# Fitting a helical minibinder to CheD

A methionine in a surface loop, with a phenylalanine right beside it, is the landmark of this site on CheD, a probable chemoreceptor glutamine deamidase from Clostridiaceae. Against it lies a minibinder of 63 residues, folded into two helices.

Target sequence: MKVGIADYKIGTSPQKLITLGLGSCVGIALYDKVKKVGGLSHIMLPDSTAFHRDVKEEKFADTAIPKMIRELCGGSLNTRNLVAKIAGGASMFKFPDKKMTSDIGRRNVEAVEKVLNELGIPILGSHTGGSVGRTMVVDLETFVVDIRTASKSITVL

Starting binder: NKEEILKKLAKAFKISNKLQNLSLIIYEKTGKGDKKIIKEIDKLIDKVHKIIEELIDEYEELQ

This is the structural model for those sequences.
């Protein structure tokens, strides 16, 4: 099951979830190892503004992660059995214009880590930063996460 | 050929990152996340990401 940019999907064992094209975006895999259900989110931006109404919640770390958890947990925020693995957050600018350039990749990773930490969800593995695009594949039977880059390197989380 | 696809991917990722950065700058300076300009940038990001997905699929088929 493919997850597009600014979207998330929920799945159950033995499904696989995949998201392509993680540049500065971050992929967040959540998993309940007891129920063998999980989700994969592909966020674009670190933080929503004061306009929670009429924002696309899937776009932002601070809104997408709680929304996905509520769907995983049948409307509750019972995170007791949830674990996470994350990937992405590449920096696409090696020659920064210090006056205008925002490291959106780093800001995305920091926001995702902050939200997961505040919710008490341990991050069991991460493949973040750098300057390469990533594909993230989540196996909902085992919670094995494969991180693939355009140069064909594979890292298992 | 695979080398050409990788070059196109690198360009597409840079374009996507620039669009996302522009969206964030506008969002932070105006505080209006649903502005017409941000919606148009989001449409461009969606198009670029469709291209990225197609390029990744094409690259993997050449294995």
């Amino acid at each position: 099951m493919k997850v597009g940019i600014a979207d998330y999907k929920i799945g159950t064992s033995p499904q696989k979830l995949i998201t392509l094209g993680l540049g500065s975006c971050v992929g967040i895999a959540l998993y309940d190892k007891v129920k063998k259900v999980g989700g994969l989110s592909h966020i674009m931006l670190p933080d929503s503004t004061a306009f929670h109404r009429d924002v696309k919640e899937e776009k932002f770390a601070d809104t997408a992660i709680p929304k996905m958890i509520r769907e995983l947990c049948g409307g509750s925020l019972n995170t007791r059995n949830l674990v996470a693995k994350i990937a992405g957050g590449a920096s696409m600018f090696k020659f920064p214009d210090k006056k205008m350039t925002s490291d959106i990749g780093r800001r995305n990773v920091e926001a995702v880590e902050k939200v997961l930490n505040e919710l008490g969800i341990p991050i069991l593995g991460s493949h973040t930063g750098g300057s390469v695009g990533r594909t993230m594949v989540v196996d909902l039977e085992t919670f094995v996460v494969d991180i693939r880059t355009a140069s064909k390197s594979i890292t298992v989380l | 050929n695979k080398e050409e696809i990788l070059k196109k991917l690198a360009k597409a990722f840079k374009i996507s990152n620039k669009l996302q950065n522009l969206s964030l700058i506008i969002y932070e300076k105006t505080g209006k996340g649903d502005k017409k300009i941000i919606k148009e940038i989001d449409k461009l990001i969606d198009k670029v990401h469709k291209i990225i997905e197609e390029l990744i699929d094409e690259y993997e088929e050449l294995q």

Helix 1 of the binder runs past that pair, target M92 and F93, and past target S24 and I104. Helix 2 covers target I5, L20 and M44. Each step edits the parent sequence, meaning the best design so far, and is compared with it. Nothing here is measured; all structures and outcomes are computed predictions.

## Step 1: Q20Y

With Q20Y in helix 1, the design is predicted to bind far worse. The original glutamine hydrogen-bonds to target S24, whereas the tyrosine variant cannot be placed reliably on the target, so its contacts are unknown. A plausible inference is that the large, rigid ring does not fit the space. The edit is dropped.

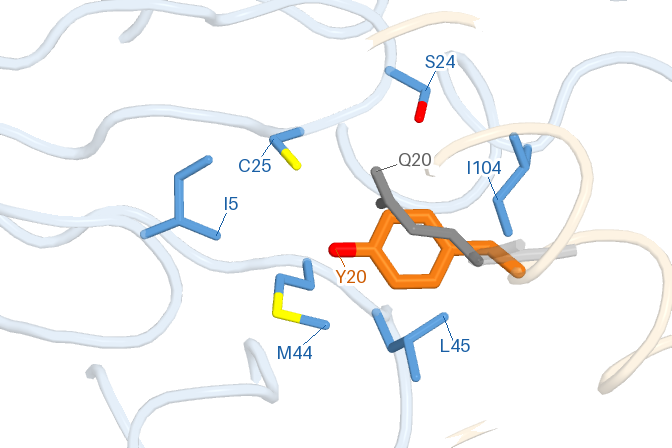
Q20Y near target S24, M44 and L45, with the old side chain in gray, the new one in orange and target residues in blue. Dashes in these pictures mark polar contacts in a single prediction; some don't hold up in repeat predictions, and the text doesn't count them.

## Step 2: N17M and Y27L

Together, the helix 1 edits N17M and Y27L give a far poorer predicted binder. In the parent sequence, N17 hydrogen-bonds to target S24 and rests against target M92 and F93, while Y27 only grazes target T49 and V55. The variant has no dependable pose. Position 17 has more to lose, but this pair alone cannot assign blame. Neither edit is kept.

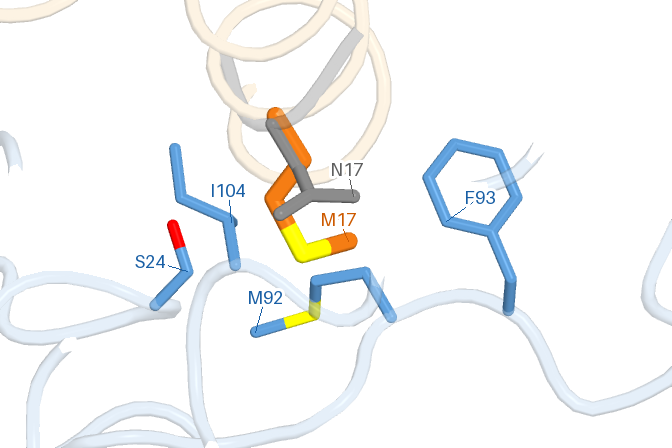
N17M near target S24, M92 and F93, with the variant laid onto the earlier design's pose.

## Step 3: N17M

With N17M alone, predicted affinity again falls steeply, so this edit does the damage without help from Y27L. Once more, no trustworthy pose emerges. Methionine might seem a natural partner for target M92 and F93, but it lacks the amide with which asparagine bonds to target S24. The position probably needs a polar group despite its greasy neighbors. The starting design stands.

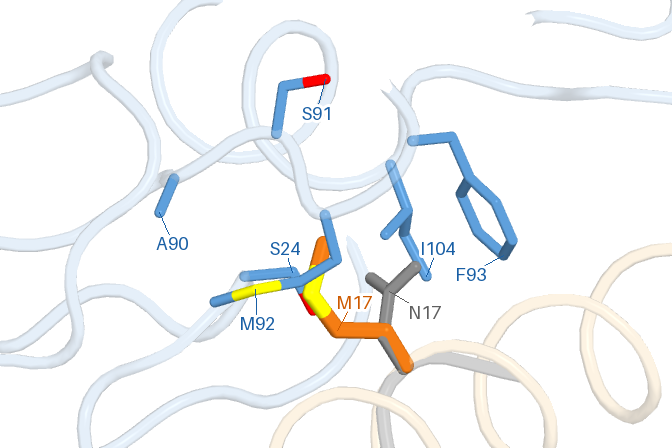
N17M beside target S24, S91, M92 and F93, with the variant superposed on the earlier design's pose.

## Step 4: N17Q

N17Q is predicted to bind better. Glutamine keeps the amide and carries it one carbon farther out. It still touches target S24, M92 and F93, but its hydrogen bond moves from S24 to the backbone of M92, and it now reaches target I104. Binder K14 also gains contact with target F93.

Methionine is similar in length, so the likely advantage is reach combined with hydrogen bonding. N17Q enters the parent sequence.

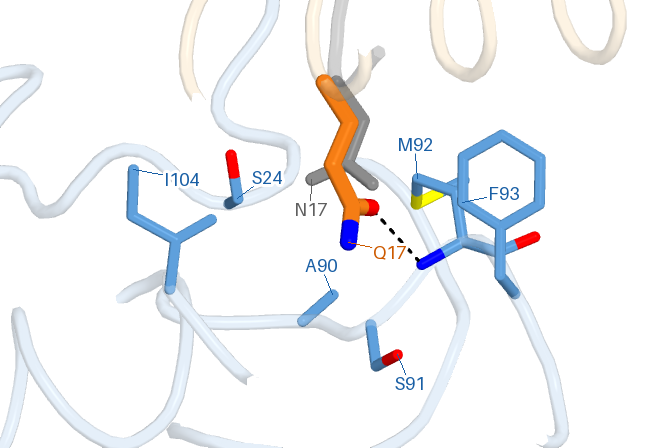
N17Q among target S24, M92, F93 and I104.

## Step 5: S16Q

S16Q, next door in helix 1, is computed to be favorable. Serine has no lasting contact with the target, and glutamine only brushes target I5 and C25. Elsewhere, binder Q20 gains a hydrogen bond to the backbone of target M44. The benefit may therefore be indirect, with the longer side chain adjusting how the helix sits. S16Q is carried forward.

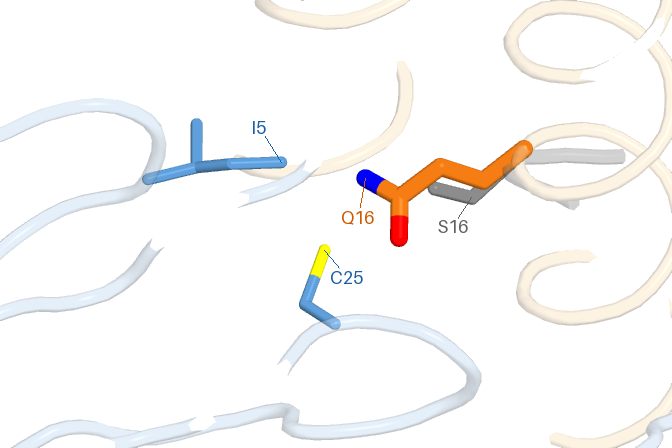
S16Q with target I5 and C25.

## Step 6: K18F

K18F in helix 1 leaves predicted affinity about the same. Lysine lies against target F93, as its long hydrocarbon stem allows, while phenylalanine scarcely reaches it. Placing one aromatic ring near another does not ensure that they stack. K18 stays.

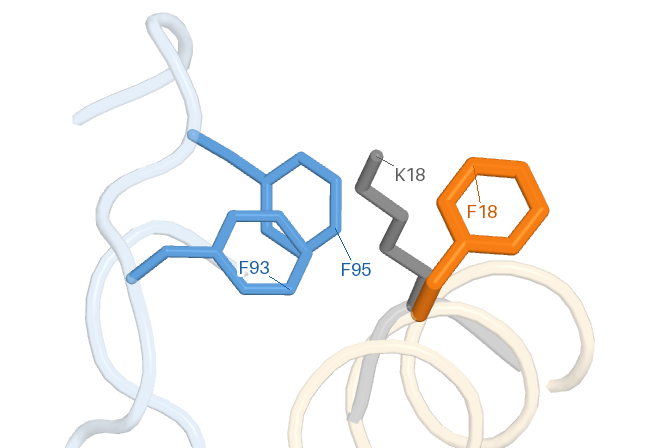
K18F near target F93 and F95.

## Step 7: F13Y and S23L

With F13Y and S23L, both in helix 1, predicted affinity rises. Tyrosine covers the same target residues as phenylalanine: G21, G23, M92 and G133. Glycines leave the backbone exposed, which suits a flat ring. At binder position 23, a serine that skims target F51 becomes a leucine seated against target L45. Binder Q20 gains packing with target M44, while binder H49 loses it with target G21.

The new hydrophobic pairing of leucines is an attractive explanation, but neither edit is tested alone. Both join the parent sequence.

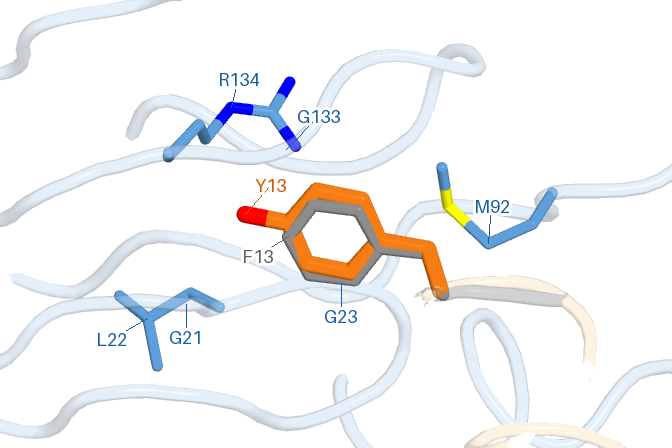
F13Y with target G21, G23, M92 and G133.

## Step 8: Y59L and E61A

The helix 2 pair Y59L and E61A ranks level with the parent sequence. Leucine retains the tyrosine's contact with target A150 but cannot form its hydrogen bond to that residue's backbone. Position 61 stays clear of the target either way. Meanwhile, the hydrogen bond to target S24 passes from binder Q20 to Q17. The tyrosine hydroxyl appears dispensable here, though neither edit is adopted.

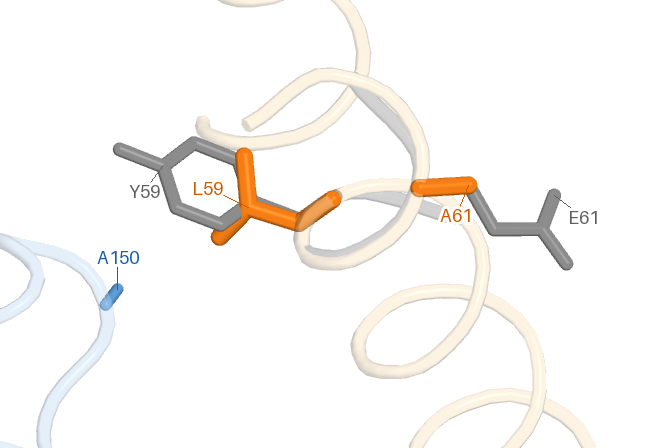
Y59L and E61A, shown with target A150.

## Step 9: Q20I

Q20I is computed to be roughly neutral. Glutamine hydrogen-bonds to target S24 and the M44 backbone, and also leans on M44. Isoleucine gives up those bonds and nestles among target M44, L45 and I104, while binder H49 regains target G21.

Hydrophobic packing seems to repay the lost polar contacts. This suggests that tyrosine's difficulty in step 1 is one of size or shape, although the parent sequence has since changed. Q20 remains.

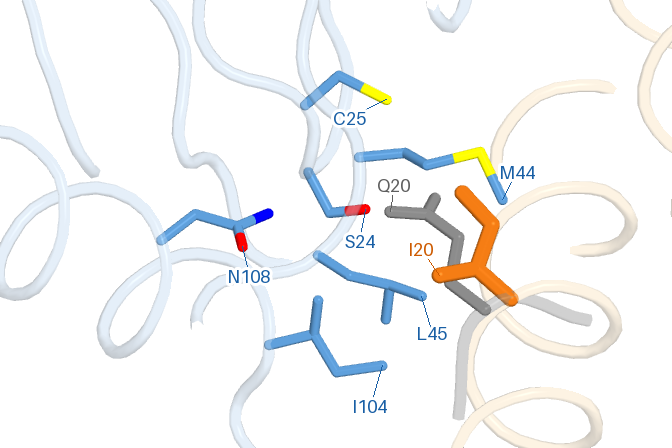
Q20I among target S24, M44, L45 and I104.

## Step 10: I25K

The helix 1 edit I25K is predicted to bind about as well as the parent sequence. Isoleucine has only a glancing contact with target T101, and the longer lysine settles against it. Fuller contact at this spot apparently adds little, and the edit is set aside.

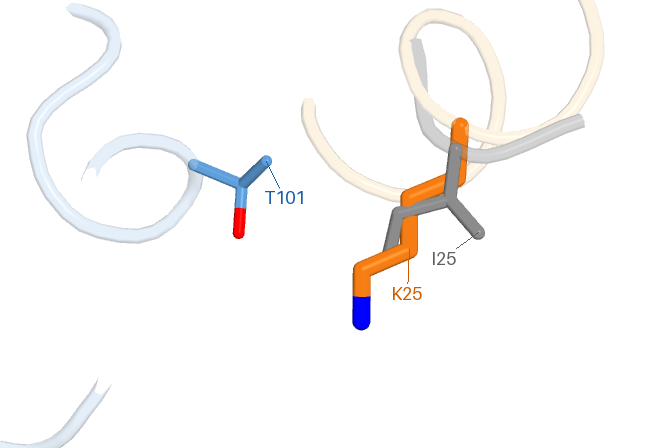
I25K beside target T101.

## Step 11: K11E

Predicted affinity hardly moves with K11E in helix 1. Neither side chain engages the target consistently, which probably explains why reversing the charge is tolerated. Binder Y59 picks up contact with target K152, to no evident benefit. K11 is retained.

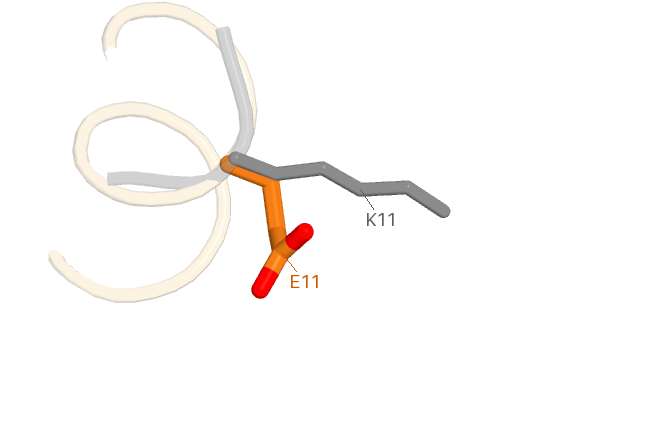
K11E, with no target residue close enough to be drawn.

## Step 12: K14M

K14M, also in helix 1, ranks about the same. Lysine and methionine both lie against target M92 and F93, and binder Y59 again gains target K152. The lysine's stem presumably already supplies the nonpolar surface that methionine offers. The parent sequence is unchanged.

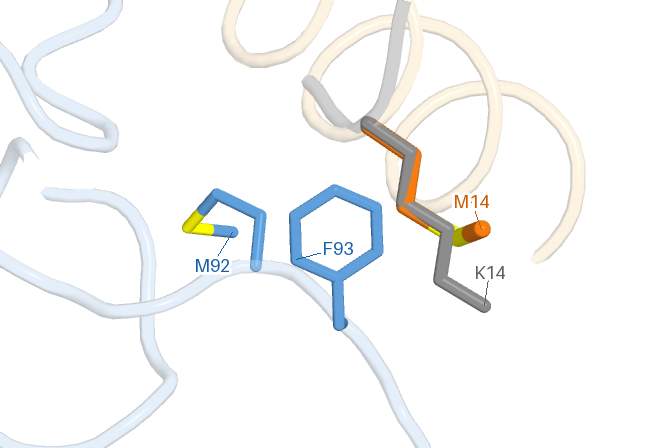
K14M next to target M92 and F93.

## Step 13: K32N and Q63N

Combining K32N, in the loop between the helices, with Q63N at the C-terminus gives a comparable predicted binder. N32 meets target V55, whereas the lysine has no stable partner. Residue 63 only brushes target K152 in either form. The added loop contact brings no apparent advantage, and both edits are left behind.

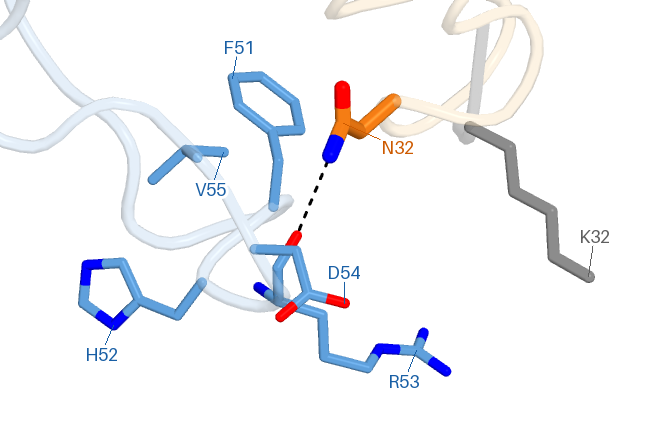
K32N near target H52, D54 and V55.

## Step 14: K18F

K18F, now in a parent sequence carrying Y13 and L23, is again computed to be neutral. As before, the ring makes less contact with target F93 than lysine does. Binder N21 gains target I104, binder H49 gains target G21, and binder Q17 takes over the bond to target S24 from Q20. These shifts yield no net predicted gain, so K18 stays.

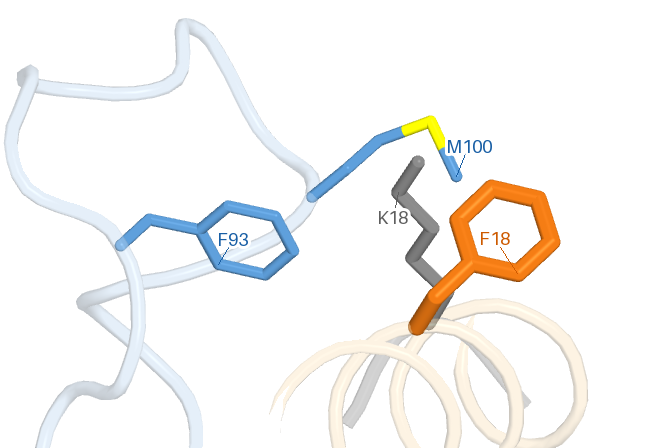
K18F with target F93 and M100.

## Step 15: K18F and Q20I

Pairing K18F with Q20I makes little difference to predicted affinity. F18 just skims target F93. I20 trades the glutamine's hydrogen bonds for nonpolar contact with target M44 and L45, and binder H49 meets target G21. These individually neutral edits show no sign of cooperating, and neither is kept.

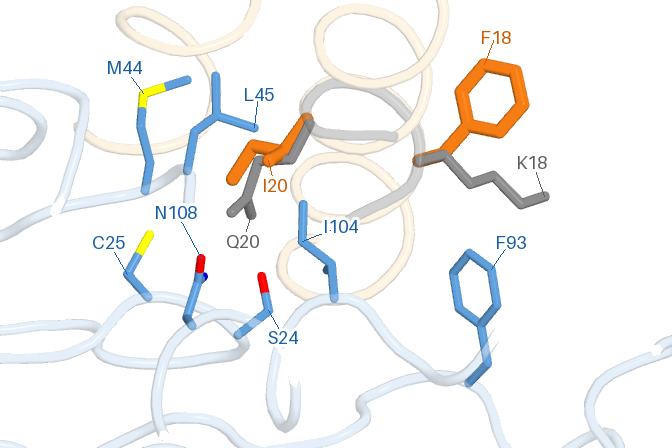
Q20I and K18F, with target S24, M44, L45 and F93.

## Step 16: I26V

I26V in helix 1 ranks alongside the parent sequence. Neither residue holds a contact with the target, so trimming a methyl group plausibly costs little. Elsewhere, binder L6 meets target A150, binder E28 meets target F51, and the bond to target S24 again moves from binder Q20 to Q17. That exchange recurs with unrelated edits, suggesting nearly equivalent arrangements. I26 remains.

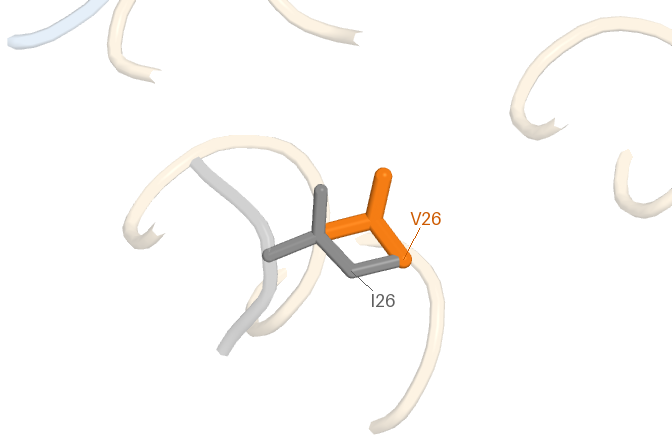
I26V, with no target residue near enough to show.

## Step 17: L6K and K32N

With L6K in helix 1 and K32N in the loop, predicted binding is essentially unchanged. Leucine and lysine at position 6 both make only passing contact with target A150. N32 this time grazes target H52, which the lysine does not. Its different partner from step 13 hints that the loop has no fixed docking point. Neither edit goes forward.

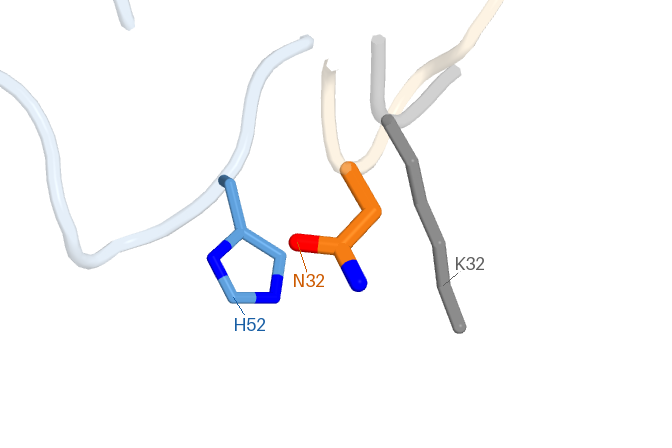
K32N beside target H52.

## Step 18: K35R and I45K

The helix 2 edits K35R and I45K are together computed to be about neutral. Arginine loses the packing and salt bridge that K35 makes with target D54. K45 keeps the isoleucine's contact with target M44 and adds target I5, but brings its positive charge near target K56.

Binder L6 and Q16 gain packing with target A150 and I5, respectively, and binder Q17 replaces Q20 in bonding to target S24. Binder L23 loses target L45, and binder E53 loses its salt bridge to target K2. Gains and losses may cancel, but the contacts do not clearly explain the result. The pair is dropped.

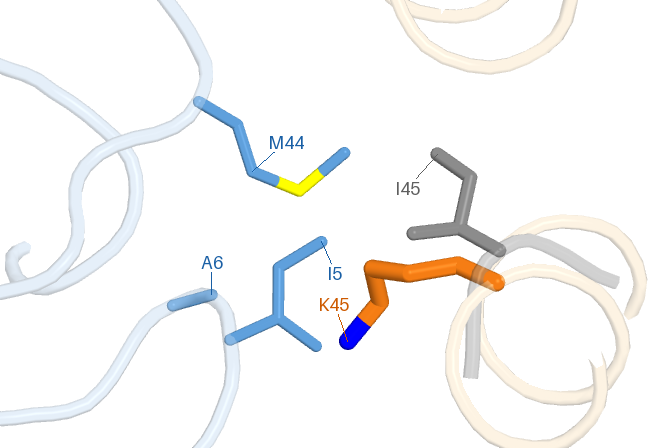
I45K near target I5, A6 and M44.

## Step 19: G31H

G31H, in the binder's loop, is predicted to bind neither better nor worse. Glycine lightly touches target A50 and H52, while histidine finds no steady partner. Binder N21 gains contact with target I104. The loop seems to accommodate the larger residue without using it, and G31 is retained.

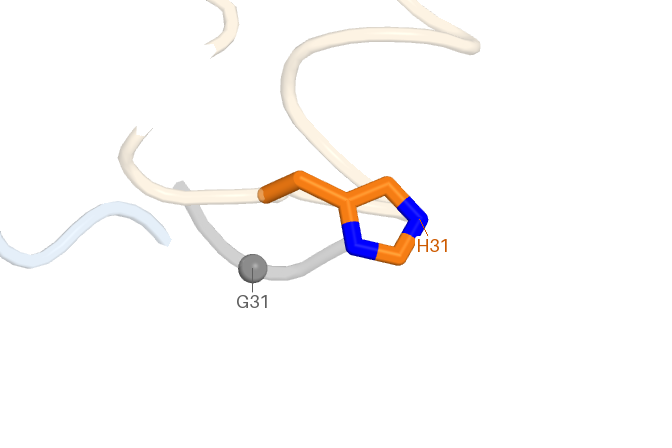
G31H, with the old binder laid onto the new pose and no target residue close enough to be drawn.

## What CheD wants from a binder

The best design is the one from step 7. It carries F13Y, S16Q, N17Q and S23L, has a confidently modelled interface, and is predicted to bind far better than the start.

Final binder: NKEEILKKLAKAYKIQQKLQNLLLIIYEKTGKGDKKIIKEIDKLIDKVHKIIEELIDEYEELQ

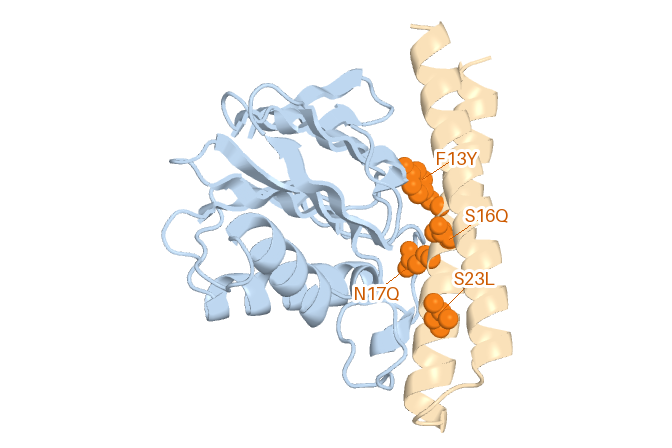
The whole final complex, with the target in pale blue, the binder in pale orange and side chains that differ from the start as orange spheres.

The predictions favor an interface centered on helix 1. Binder position 17 shows the clearest preference: an amide, best supplied by a glutamine that reaches the backbone of target M92. Glutamine is also favored over serine at position 16, perhaps indirectly. Position 20 accepts either glutamine for hydrogen bonding or isoleucine for packing. Tyrosine at 13, over the target's glycine patch, and leucine at 23, against target L45, are favored as a pair. Lysines at 14 and 18 suffice beside the target's M92 and F93 loop.

Around this center, the modelled interface uses nonpolar side chains, with binder L24 on target P46 and I104, and binder I56 on target L20. Binder E28 and D42 form salt bridges with target R107 and K59, respectively. These binder positions are never edited, so their importance is inferred only from the structure.

The predictions offer no reward for the edits tried in the connecting loop, near the chain ends or at positions away from the target, nor for extra hydrophobicity at 14 and 18. What they argue against is a bulky ring such as tyrosine at binder position 20, and replacing the amide at position 17 with a nonpolar side chain such as methionine.